# Residue Changes in a Minibinder Against Leucine-Rich Repeat-Containing Protein 57

The target is leucine-rich repeat-containing protein 57 from *Mytilus galloprovincialis*, possibly one domain of it.

Target sequence: MKINYMAATANRIYFLKSLILNNNKLESLPAEIGNLKKLETLSLENNHITSVPSSLCNLTNLRTVNLSGNHIKVFPADLSKLRQLDALNLSRNGITTIPESVSSCQAIEINLNQNQVSVLPESVAKCPRLKVLRLEENCLEISAFTPQIMKHSQIALLAIEGNVFDFKQFNNLDGYEEYMERFTATKKKFN

Starting binder sequence: MTEEEKKILEEIIEFFKENGVKPKIDIENKSINITFPAPKVEAKRLIDLLLMAEEKVKEKLKL

A model of the two together, with the target as the first chain:
């Protein structure tokens, strides 16, 4: 009886579920971070991180990863292995390429605002749960928004301001109306 | 929060202070959130301390 109460209490109190290391000068993370097995939230906003260890994919309970405001130049593709990932924030880094392997990423939201992305792989349209893709202040031309993304993806919010096109070009895309139907239907849910 | 939970939290805080690190610890929905606003230690040292603290909590559970 006493043991059962303590176990229930411990499962709610004694396991680290959220680690926030924002506004530090971290250049990297040790591989041992992959031993924090109960972690659900990892925030490393505004550090000097250039890459993350592959051991992060061992954190099978991760739901939120925030790596905004770092020095990441290569999309951390190993994070696509996180089966419970809901939100990935990679804004304000130096990312130039989204890999084809992004199609395995489970995130509902990917934030790539303020990077140097110039193309979108069509595999982005195959992400199983991706609803929100933020791409503000990148190097995208209008040709990045293919019918596969506009018509045949489930992406319901494309944040696209500050790229190499205007909104009139975006509004004239093949698939814009299909996208707007998803956007309108989802806006009430996410807003 | 129970008296046992409060005591364990105090032990965790003291453990970090003894090791020269002052975390900000919040309990929300019985989850422990640890913030390090300006750690004066290396990332590896910090992670090692977190793992040691987690092990101390597991030991207290069994008592």

Every structure and binding outcome below was computed, not measured, and experiments could give different results.

## Trial 1: Ile27Val + Pro37Asp + Lys40Asn + Lys58Phe

With Ile27Val + Pro37Asp + Lys40Asn + Lys58Phe, binding was predicted to come out stronger than for the starting design, the first running best. All four edits were carried forward. On the binder's first strand, Ile27 had made slight contact with the target's Ile13, whereas Val27 lay against the target's Tyr14. At the end of the second strand, Pro37 had brushed the target's Asn22, Asn23 and Asn24; Asp37 stayed near Asn24 alone. In the following loop, Lys40 had no steady partner, and Asn40 came only loosely near the target's Lys25. On the second helix, Lys58 had rested on the target's Phe15, while Phe58 sat lightly among Ile13, Tyr14 and Leu16. The binder's Lys30 and Ile32 also gained backbone hydrogen bonds with Phe15. That added backbone pairing may have contributed, but the four edits cannot be ranked separately.

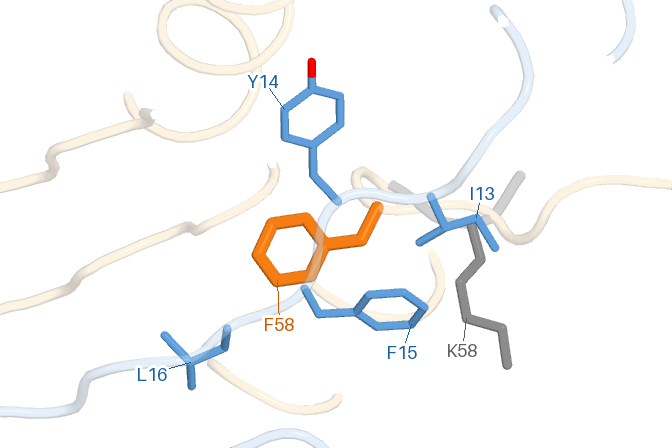
Close-up of Lys58Phe, with the old side chain in gray, the new one in orange and the target's Ile13, Tyr14, Phe15 and Leu16 in blue. These views use one predicted model apiece and draw its polar contacts as dashes; the discussion ignores those that don't recur across predictions.

## Trial 2: Glu4Leu + Glu5Ala + Phe36Tyr + Glu54Gln

With Glu4Leu + Glu5Ala + Phe36Tyr + Glu54Gln, the binder was expected to bind much less tightly than the running best, and the edits were dropped. In the running best, Glu4 and Glu5 on the first helix both lay against the target's Tyr14. Phe36, on the second strand, covered the target's Leu19 and Leu21, and its backbone bonded to Ile20 and Asn24. Glu54, on the second helix, touched Asn35 and Leu36 only lightly. The model gave no dependable placement for the variant, so its new contacts cannot be read. Tyrosine's added hydroxyl may have suited the leucine surface poorly, though the other three edits could equally be responsible.

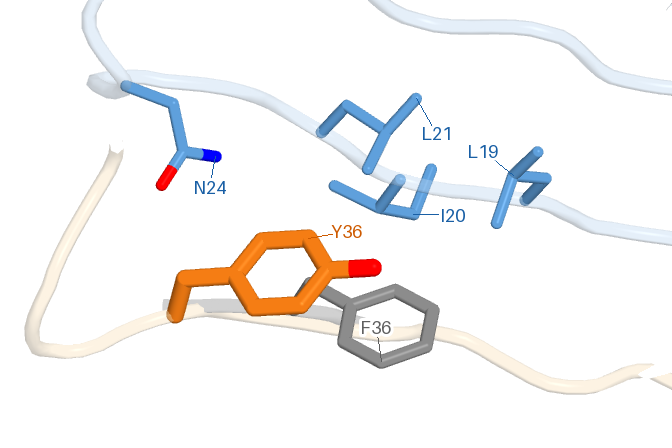
Close-up of Phe36Tyr, with the variant laid onto the earlier design's pose and the target's Leu19, Ile20, Leu21 and Asn24 drawn.

## Trial 3: Asn33His + Phe36Leu + Arg45Lys

Benchmarked against the running best, the Asn33His + Phe36Leu + Arg45Lys variant was predicted to rank higher for binding, and its edits were carried forward. On the second strand, His33 kept the contact that Asn33 had made with the target's Ser18. Leu36 retained its contact with the target's Leu21 and its backbone bonds to Ile20 and Asn24, but gave up the contact that Phe36 had made with Leu19. The neighboring Ile34 now reached Leu19 instead. Residue 45, on the second helix, had no steady partner either way. The smaller leucine may have left room for Ile34, although the trial does not isolate that effect.

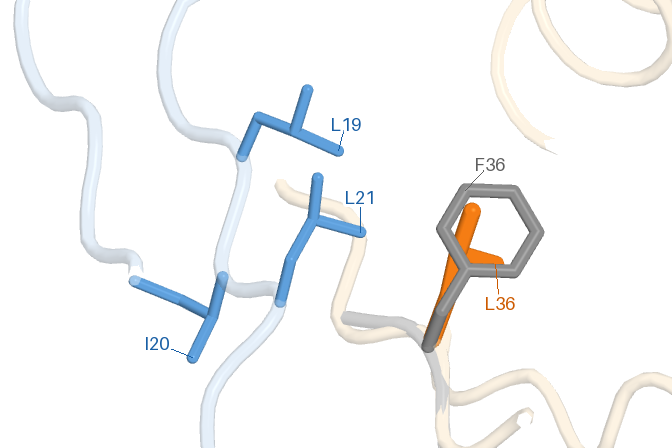
Close-up of Phe36Leu, with the target's Leu19, Ile20 and Leu21 drawn.

## Trial 4: Lys30Gly + Leu36Phe + Asn40Lys + Phe58Lys

The Lys30Gly + Leu36Phe + Asn40Lys + Phe58Lys change was predicted to hurt binding badly, and it was not kept. In the loop before the second strand, the Lys30 side chain had bonded to the backbone of the target's Asn11 and rested on Asn11 and Tyr14, while its backbone bonded to Phe15. Gly30 kept only a faint contact with Arg12. Phe36 regained Leu19 but lost its backbone bond to Asn24. Residues 40 and 58 had no steady contacts after the edits. The whole binder also shifted, and its Glu5 and Val27 both left Tyr14. Glycine has no side chain with which to replace lysine's contacts, which may explain part of the loss.

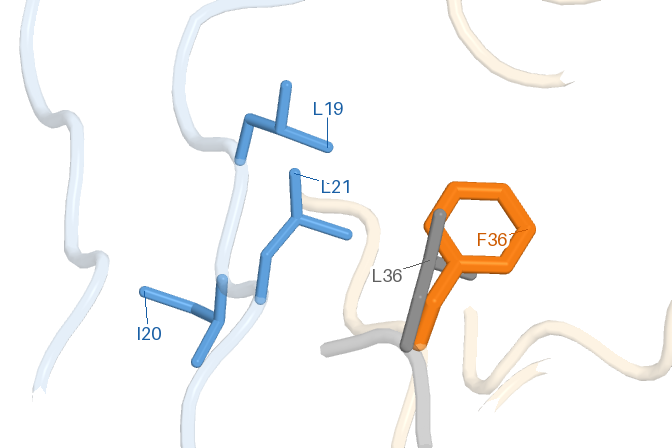
Close-up of Leu36Phe, with the target's Leu19, Ile20 and Leu21 drawn.

## Trial 5: Ile34Trp + Ala38Gln + Lys44Met + Leu50Val

Binding to the target was what was assessed for the Ile34Trp + Ala38Gln + Lys44Met + Leu50Val variant, which was predicted to bind far less strongly than the running best. The edits were set aside. Ile34, in the middle of the second strand, had lain against the target's Leu16 and Leu19, with backbone bonds to Ser18 and Ile20. Ala38 had contributed a backbone bond to Asn24. On the second helix, Lys44 had formed a salt bridge with the target's Glu32, and Leu50 had covered Leu16, Leu19 and Leu36. No reliable arrangement emerged for the variant. Methionine carries no charge and could not have kept the salt bridge, but the share of each edit is unknown.

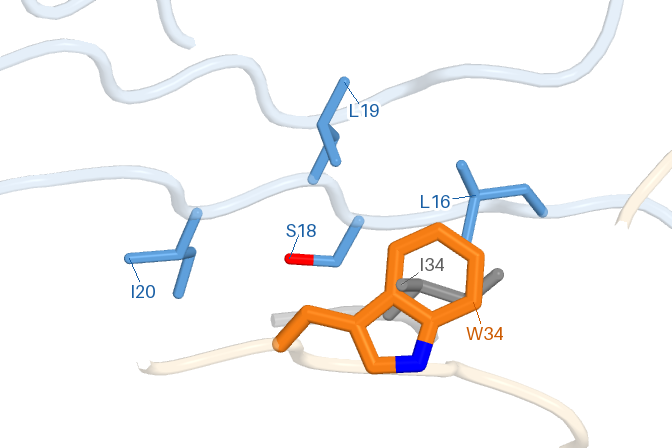
Close-up of Ile34Trp, with the target's Leu16, Ser18, Leu19 and Ile20 drawn.

## Trial 6: Val41Ile

According to the structural model, Val41Ile left binding to the target about unchanged, and the running best kept Val41. In the loop leading to the second helix, valine and isoleucine alike made only a glancing contact with the target's Leu26. Elsewhere, the binder's Glu54 gained a salt bridge with the target's Arg12, without a predicted benefit overall. A slightly larger side chain probably matters little where contact is so light.

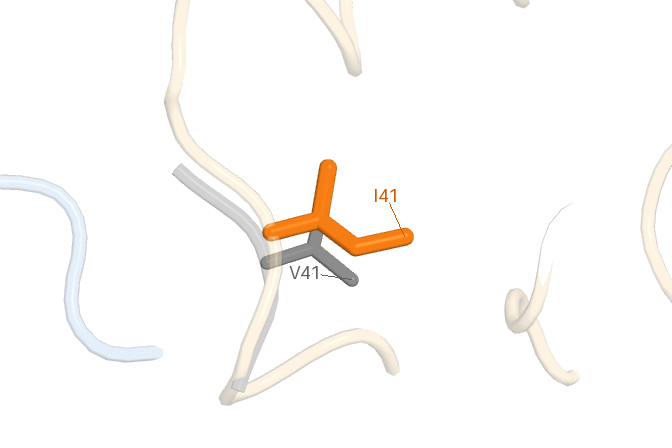
Close-up of Val41Ile, where no target residue is close enough to be drawn.

## Trial 7: Ile25Val + Leu36Ile + Pro39Gln

With Ile25Val + Leu36Ile + Pro39Gln, binding was predicted to come out weaker than for the running best, so the edits were not kept. Residue 25, on the first strand, had no steady partner before or after. Ile36 preserved every direct contact of Leu36: the target's Leu21 and the backbone bonds to Ile20 and Asn24. In the loop, Pro39 had rested on the target's Lys25, whereas the Gln39 side chain bonded to the backbone of Asn23. Farther away, the binder's Glu5 lost its hydrogen bond to Tyr14, and Leu50 moved off Leu16. The contacts at the edited positions do not explain the decline.

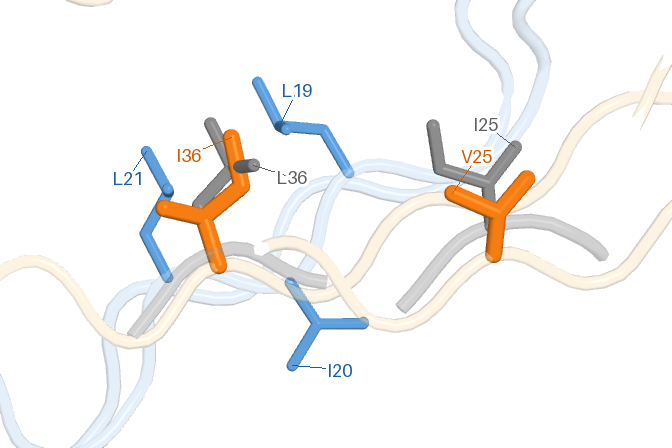
Close-up of Leu36Ile and Ile25Val, with the target's Leu19, Ile20 and Leu21 drawn.

## Trial 8: Ala38Tyr

With Ala38Tyr, the binder was expected to bind much less tightly than the running best, and Ala38 was retained. This loop residue follows the second strand, and its backbone bond to the target's Asn24 survived the edit. The losses lay elsewhere: the binder's Glu5 and Val27 both came away from Tyr14, while its Ile25 moved onto that residue. Because this edit was tested alone, the predicted harm belongs to it. Tyrosine's much greater bulk may have disturbed how the binder sat.

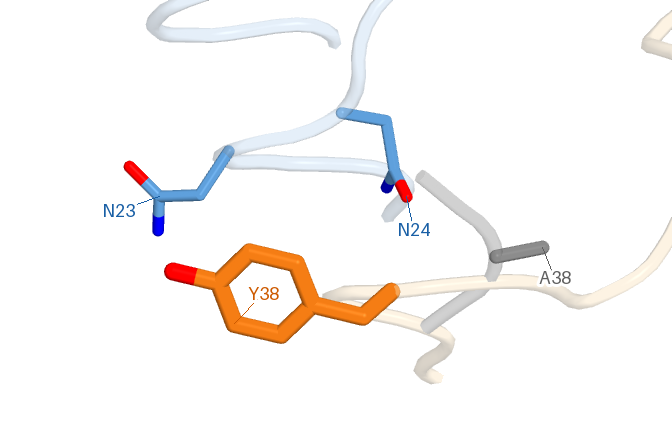
Close-up of Ala38Tyr, with the target's Asn23 and Asn24 drawn.

## Trial 9: Lys30Trp + Ser31Glu + Leu63Trp

Benchmarked against the running best, the Lys30Trp + Ser31Glu + Leu63Trp variant was predicted to rank lower for binding, and it was not adopted. Trp30 lay against the target's Arg12 and Tyr14 and kept the backbone bond to Phe15, but lysine's side-chain bond to the backbone of Asn11 was gone. On the second strand, Glu31 added a salt bridge to the existing contact with the target's Lys17. Near the binder's end, residue 63 moved from Arg12 to Ala8 and Thr9. The lost bond at Asn11 may have outweighed the new charge pairing, though the edits were not separated.

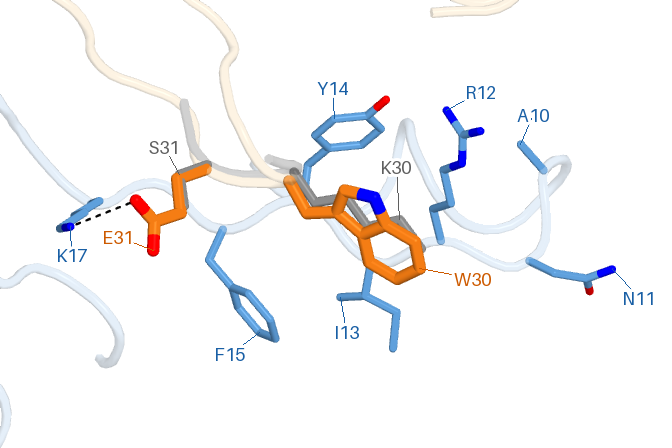
Close-up of Lys30Trp and Ser31Glu, with the target's Ala10, Asn11, Arg12, Ile13, Tyr14, Phe15 and Lys17 drawn.

## Trial 10: Lys30Gly

The Lys30Gly change, made alone, was predicted to hurt binding, and Lys30 stayed. Gly30 kept the backbone bond to the target's Phe15 but lost the side-chain bond to the backbone of Asn11 and the contacts with Asn11 and Tyr14. The binder's Leu61 also left Tyr14, while Phe58 moved onto Tyr5. The likeliest reason is the missing lysine side chain, since the local backbone pairing remained.

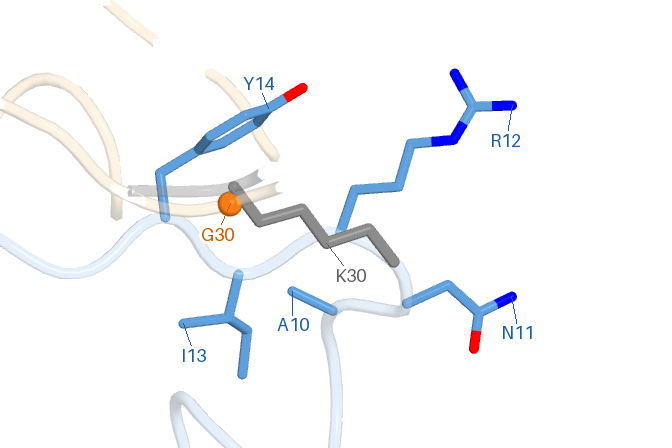
Close-up of Lys30Gly, with the target's Ala10, Asn11, Arg12, Ile13 and Tyr14 drawn.

## Trial 11: Ile32Glu + His33Asn + Asp37His + Pro39Glu

Binding to the target was assessed for the Ile32Glu + His33Asn + Asp37His + Pro39Glu variant, which was predicted to bind far less strongly than the running best. None of the edits was kept. On the second strand, Ile32 had lain against the target's Tyr14, Phe15 and Leu16, with backbone bonds to Phe15 and Lys17. His33 had touched Ser18, Asp37 had come lightly near Asn24, and Pro39 had rested on Lys25. The model could not place the variant with any certainty. A charged glutamate is probably a poor replacement for isoleucine beside those largely hydrophobic side chains, but this remains a grouped result.

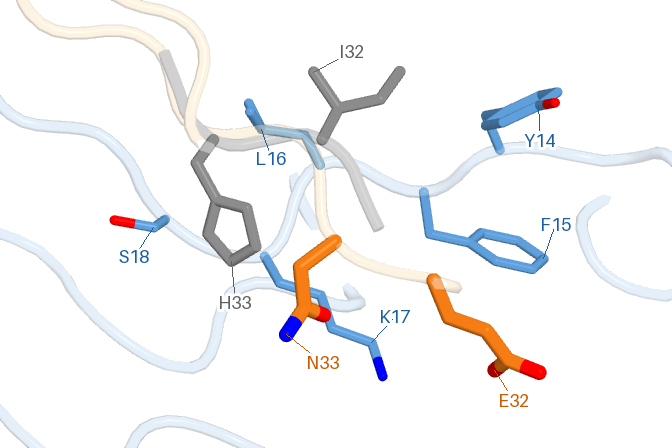
Close-up of Ile32Glu and His33Asn, with the variant laid onto the earlier design's pose and the target's Tyr14, Phe15, Leu16, Lys17 and Ser18 drawn.

## Trial 12: Ile32Met + His33Leu + Ile47Val + Leu63Asn

According to the structural model, Ile32Met + His33Leu + Ile47Val + Leu63Asn sharply decreased binding to the target, and the edits were rejected. The binder shifted. Met32 made only faint contact with the target's Met6 and Ala7, and Leu33 only grazed Tyr5, so the earlier contacts with Tyr14, Phe15, Leu16 and Ser18 were lost. On the second helix, Val47 still covered Pro30, Glu32 and Ile33 and added Leu36. Asn63 had no steady partner. Losing the strand's contacts probably mattered more than the change at residue 47, which kept its neighbors.

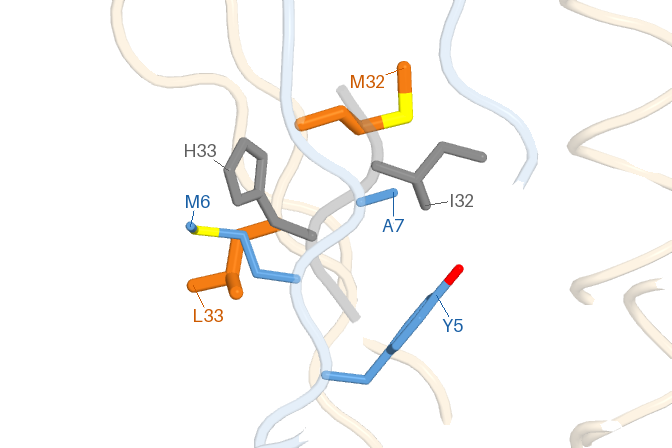
Close-up of Ile32Met and His33Leu, with the old binder laid onto the new pose and the target's Tyr5, Met6 and Ala7 drawn.

## Trial 13: Glu5Asn + Leu36Asp + Ala38Pro + Val41Ala

With Glu5Asn + Leu36Asp + Ala38Pro + Val41Ala, binding was predicted to come out much weaker than for the running best, which stayed as it was. Glu5 had bonded to and rested on the target's Tyr14. Leu36 had covered Leu21 and paired through its backbone with Ile20 and Asn24, Ala38 had supplied another backbone bond to Asn24, and Val41 had only skimmed Leu26. The variant's position was too uncertain for new contacts to be described. Putting a charged aspartate against Leu21 may have been costly, but no single edit can be blamed.

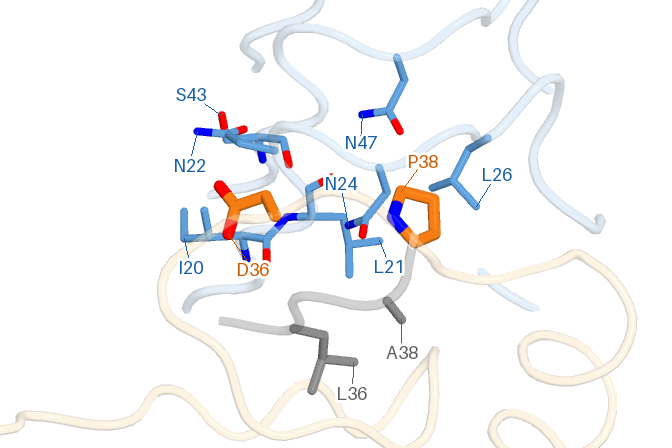
Close-up of Leu36Asp and Ala38Pro, with the variant laid onto the earlier design's pose and the target's Ile20, Leu21, Asn22, Asn24, Leu26, Ser43 and Asn47 drawn.

## Trial 14: Glu5Gly + Val27Ile + Ile32Pro

With Glu5Gly + Val27Ile + Ile32Pro, the binder was expected to bind much less tightly than the running best, and the edits were discarded. Gly5 and Ile27 had no steady contacts, whereas Glu5 and Val27 had both met the target's Tyr14. Pro32 touched Phe15, Leu16, Lys17 and Ser18 only lightly, without isoleucine's backbone bonds. The binder shifted as a whole, and its Lys30 lost the backbone bond to Phe15. Proline has no backbone N–H and often disrupts strand pairing, a plausible contributor here.

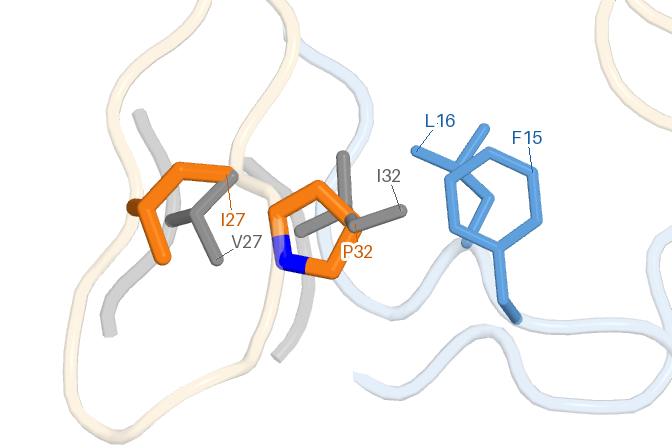
Close-up of Ile32Pro and Val27Ile, with the old binder laid onto the new pose and the target's Phe15 and Leu16 drawn.

## Trial 15: Val27Lys + Ser31Asn + His33Tyr

Benchmarked against the running best, the Val27Lys + Ser31Asn + His33Tyr variant was predicted to rank far lower for binding, and it was not carried forward. The model placed this binder differently on the target. Lys27 had no steady partner in place of valine's contact with Tyr14. Asn31 and Tyr33 both lay against the target's Met6, whereas Ser31 had met Lys17 and His33 had met Ser18. The larger tyrosine may not have fitted the earlier arrangement, but the three edits cannot be told apart.

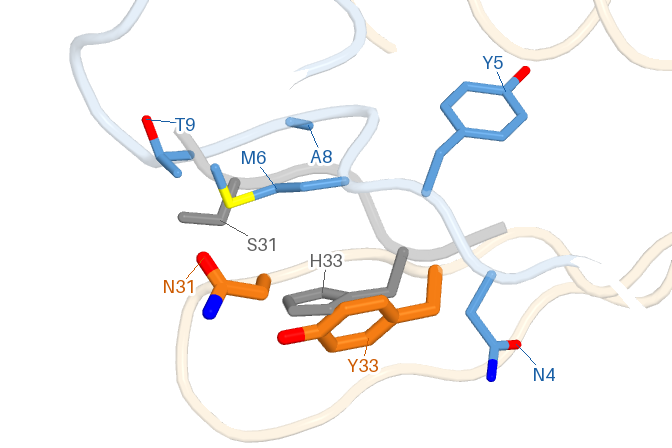
Close-up of Ser31Asn and His33Tyr, with the old binder laid onto the new pose and the target's Asn4, Tyr5, Met6, Ala8 and Thr9 drawn.

## Trial 16: Leu50Val

The Leu50Val change, made alone, was predicted to help binding, and it was carried forward. On the second helix, Val50 kept leucine's contacts with the target's Leu19 and Leu36 but gave up Leu16. Nearby, the binder's Leu46 gained Leu21, and Leu51 gained Asn35. The smaller side chain may have let the helix settle more favorably.

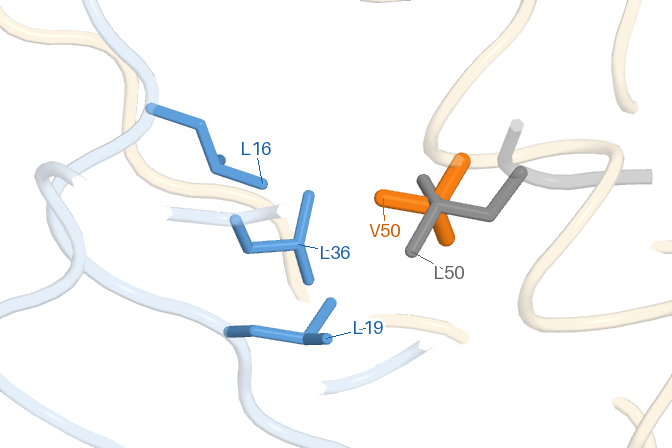
Close-up of Leu50Val, with the target's Leu16, Leu19 and Leu36 drawn.

## The Final Design

The overall best was the design from trial 16, predicted to bind far more strongly than the starting design. It combined Ile27Val, Asn33His, Phe36Leu, Pro37Asp, Lys40Asn, Arg45Lys, Leu50Val and Lys58Phe.

Final binder sequence: MTEEEKKILEEIIEFFKENGVKPKIDVENKSIHITLDAPNVEAKKLIDLVLMAEEKVFEKLKL

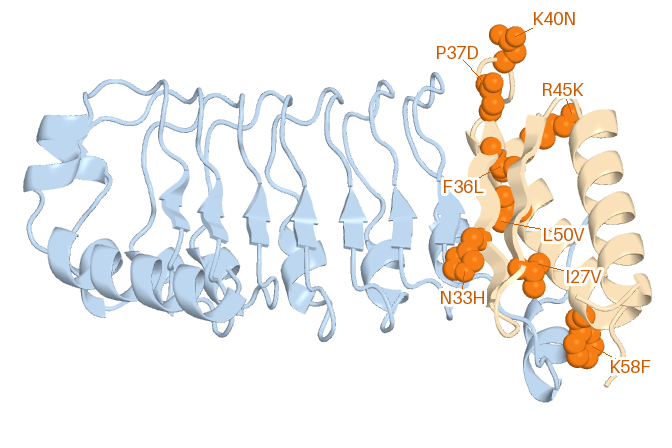
The whole final complex, with the target in pale blue, the binder in pale orange and the side chains that differ from the start shown as orange spheres.

## What This Target Wants from a Binder

The predictions favor a binder whose second strand, roughly residues 30 to 38, pairs through its backbone with the target's Phe15 to Ile20 and with Asn24. Within it, hydrophobic side chains at 32, 34 and 36 suit the target's Tyr14, Phe15, Leu16, Leu19 and Leu21. Isoleucine is the favored choice at 32: glutamate, methionine and proline each appeared only in much weaker groups. At 36, leucine belonged to a favorable group, while the groups containing isoleucine, phenylalanine, tyrosine or aspartate fared worse. Histidine at 33 also arrived in a favorable group.

Two strand-edge positions have clearer support. Lys30 is worth keeping, since glycine alone weakened predicted binding. Ala38 should stay small, since tyrosine alone was strongly unfavorable even with its backbone bond intact.

On the second helix, valine at 50 is favored over leucine by a single-edit test; its presence in the failed group of trial 5 suggests that the harm there came from other edits. Lys44, facing the target's Glu32, and Ile47, lying over Pro30, Glu32 and Ile33, are sensible to retain, though neither was tested alone. Around the target's Tyr14, Glu5 and Val27 appear useful, but their replacements were also tested only in groups. Position 41 tolerates isoleucine with little predicted change.

What to avoid, on these predictions, is bulk at 38, loss of the lysine side chain at 30, and, more tentatively, charge or proline within the pairing strand. A new salt bridge is no guarantee of improvement: those gained in trials 6 and 9 brought no predicted benefit overall.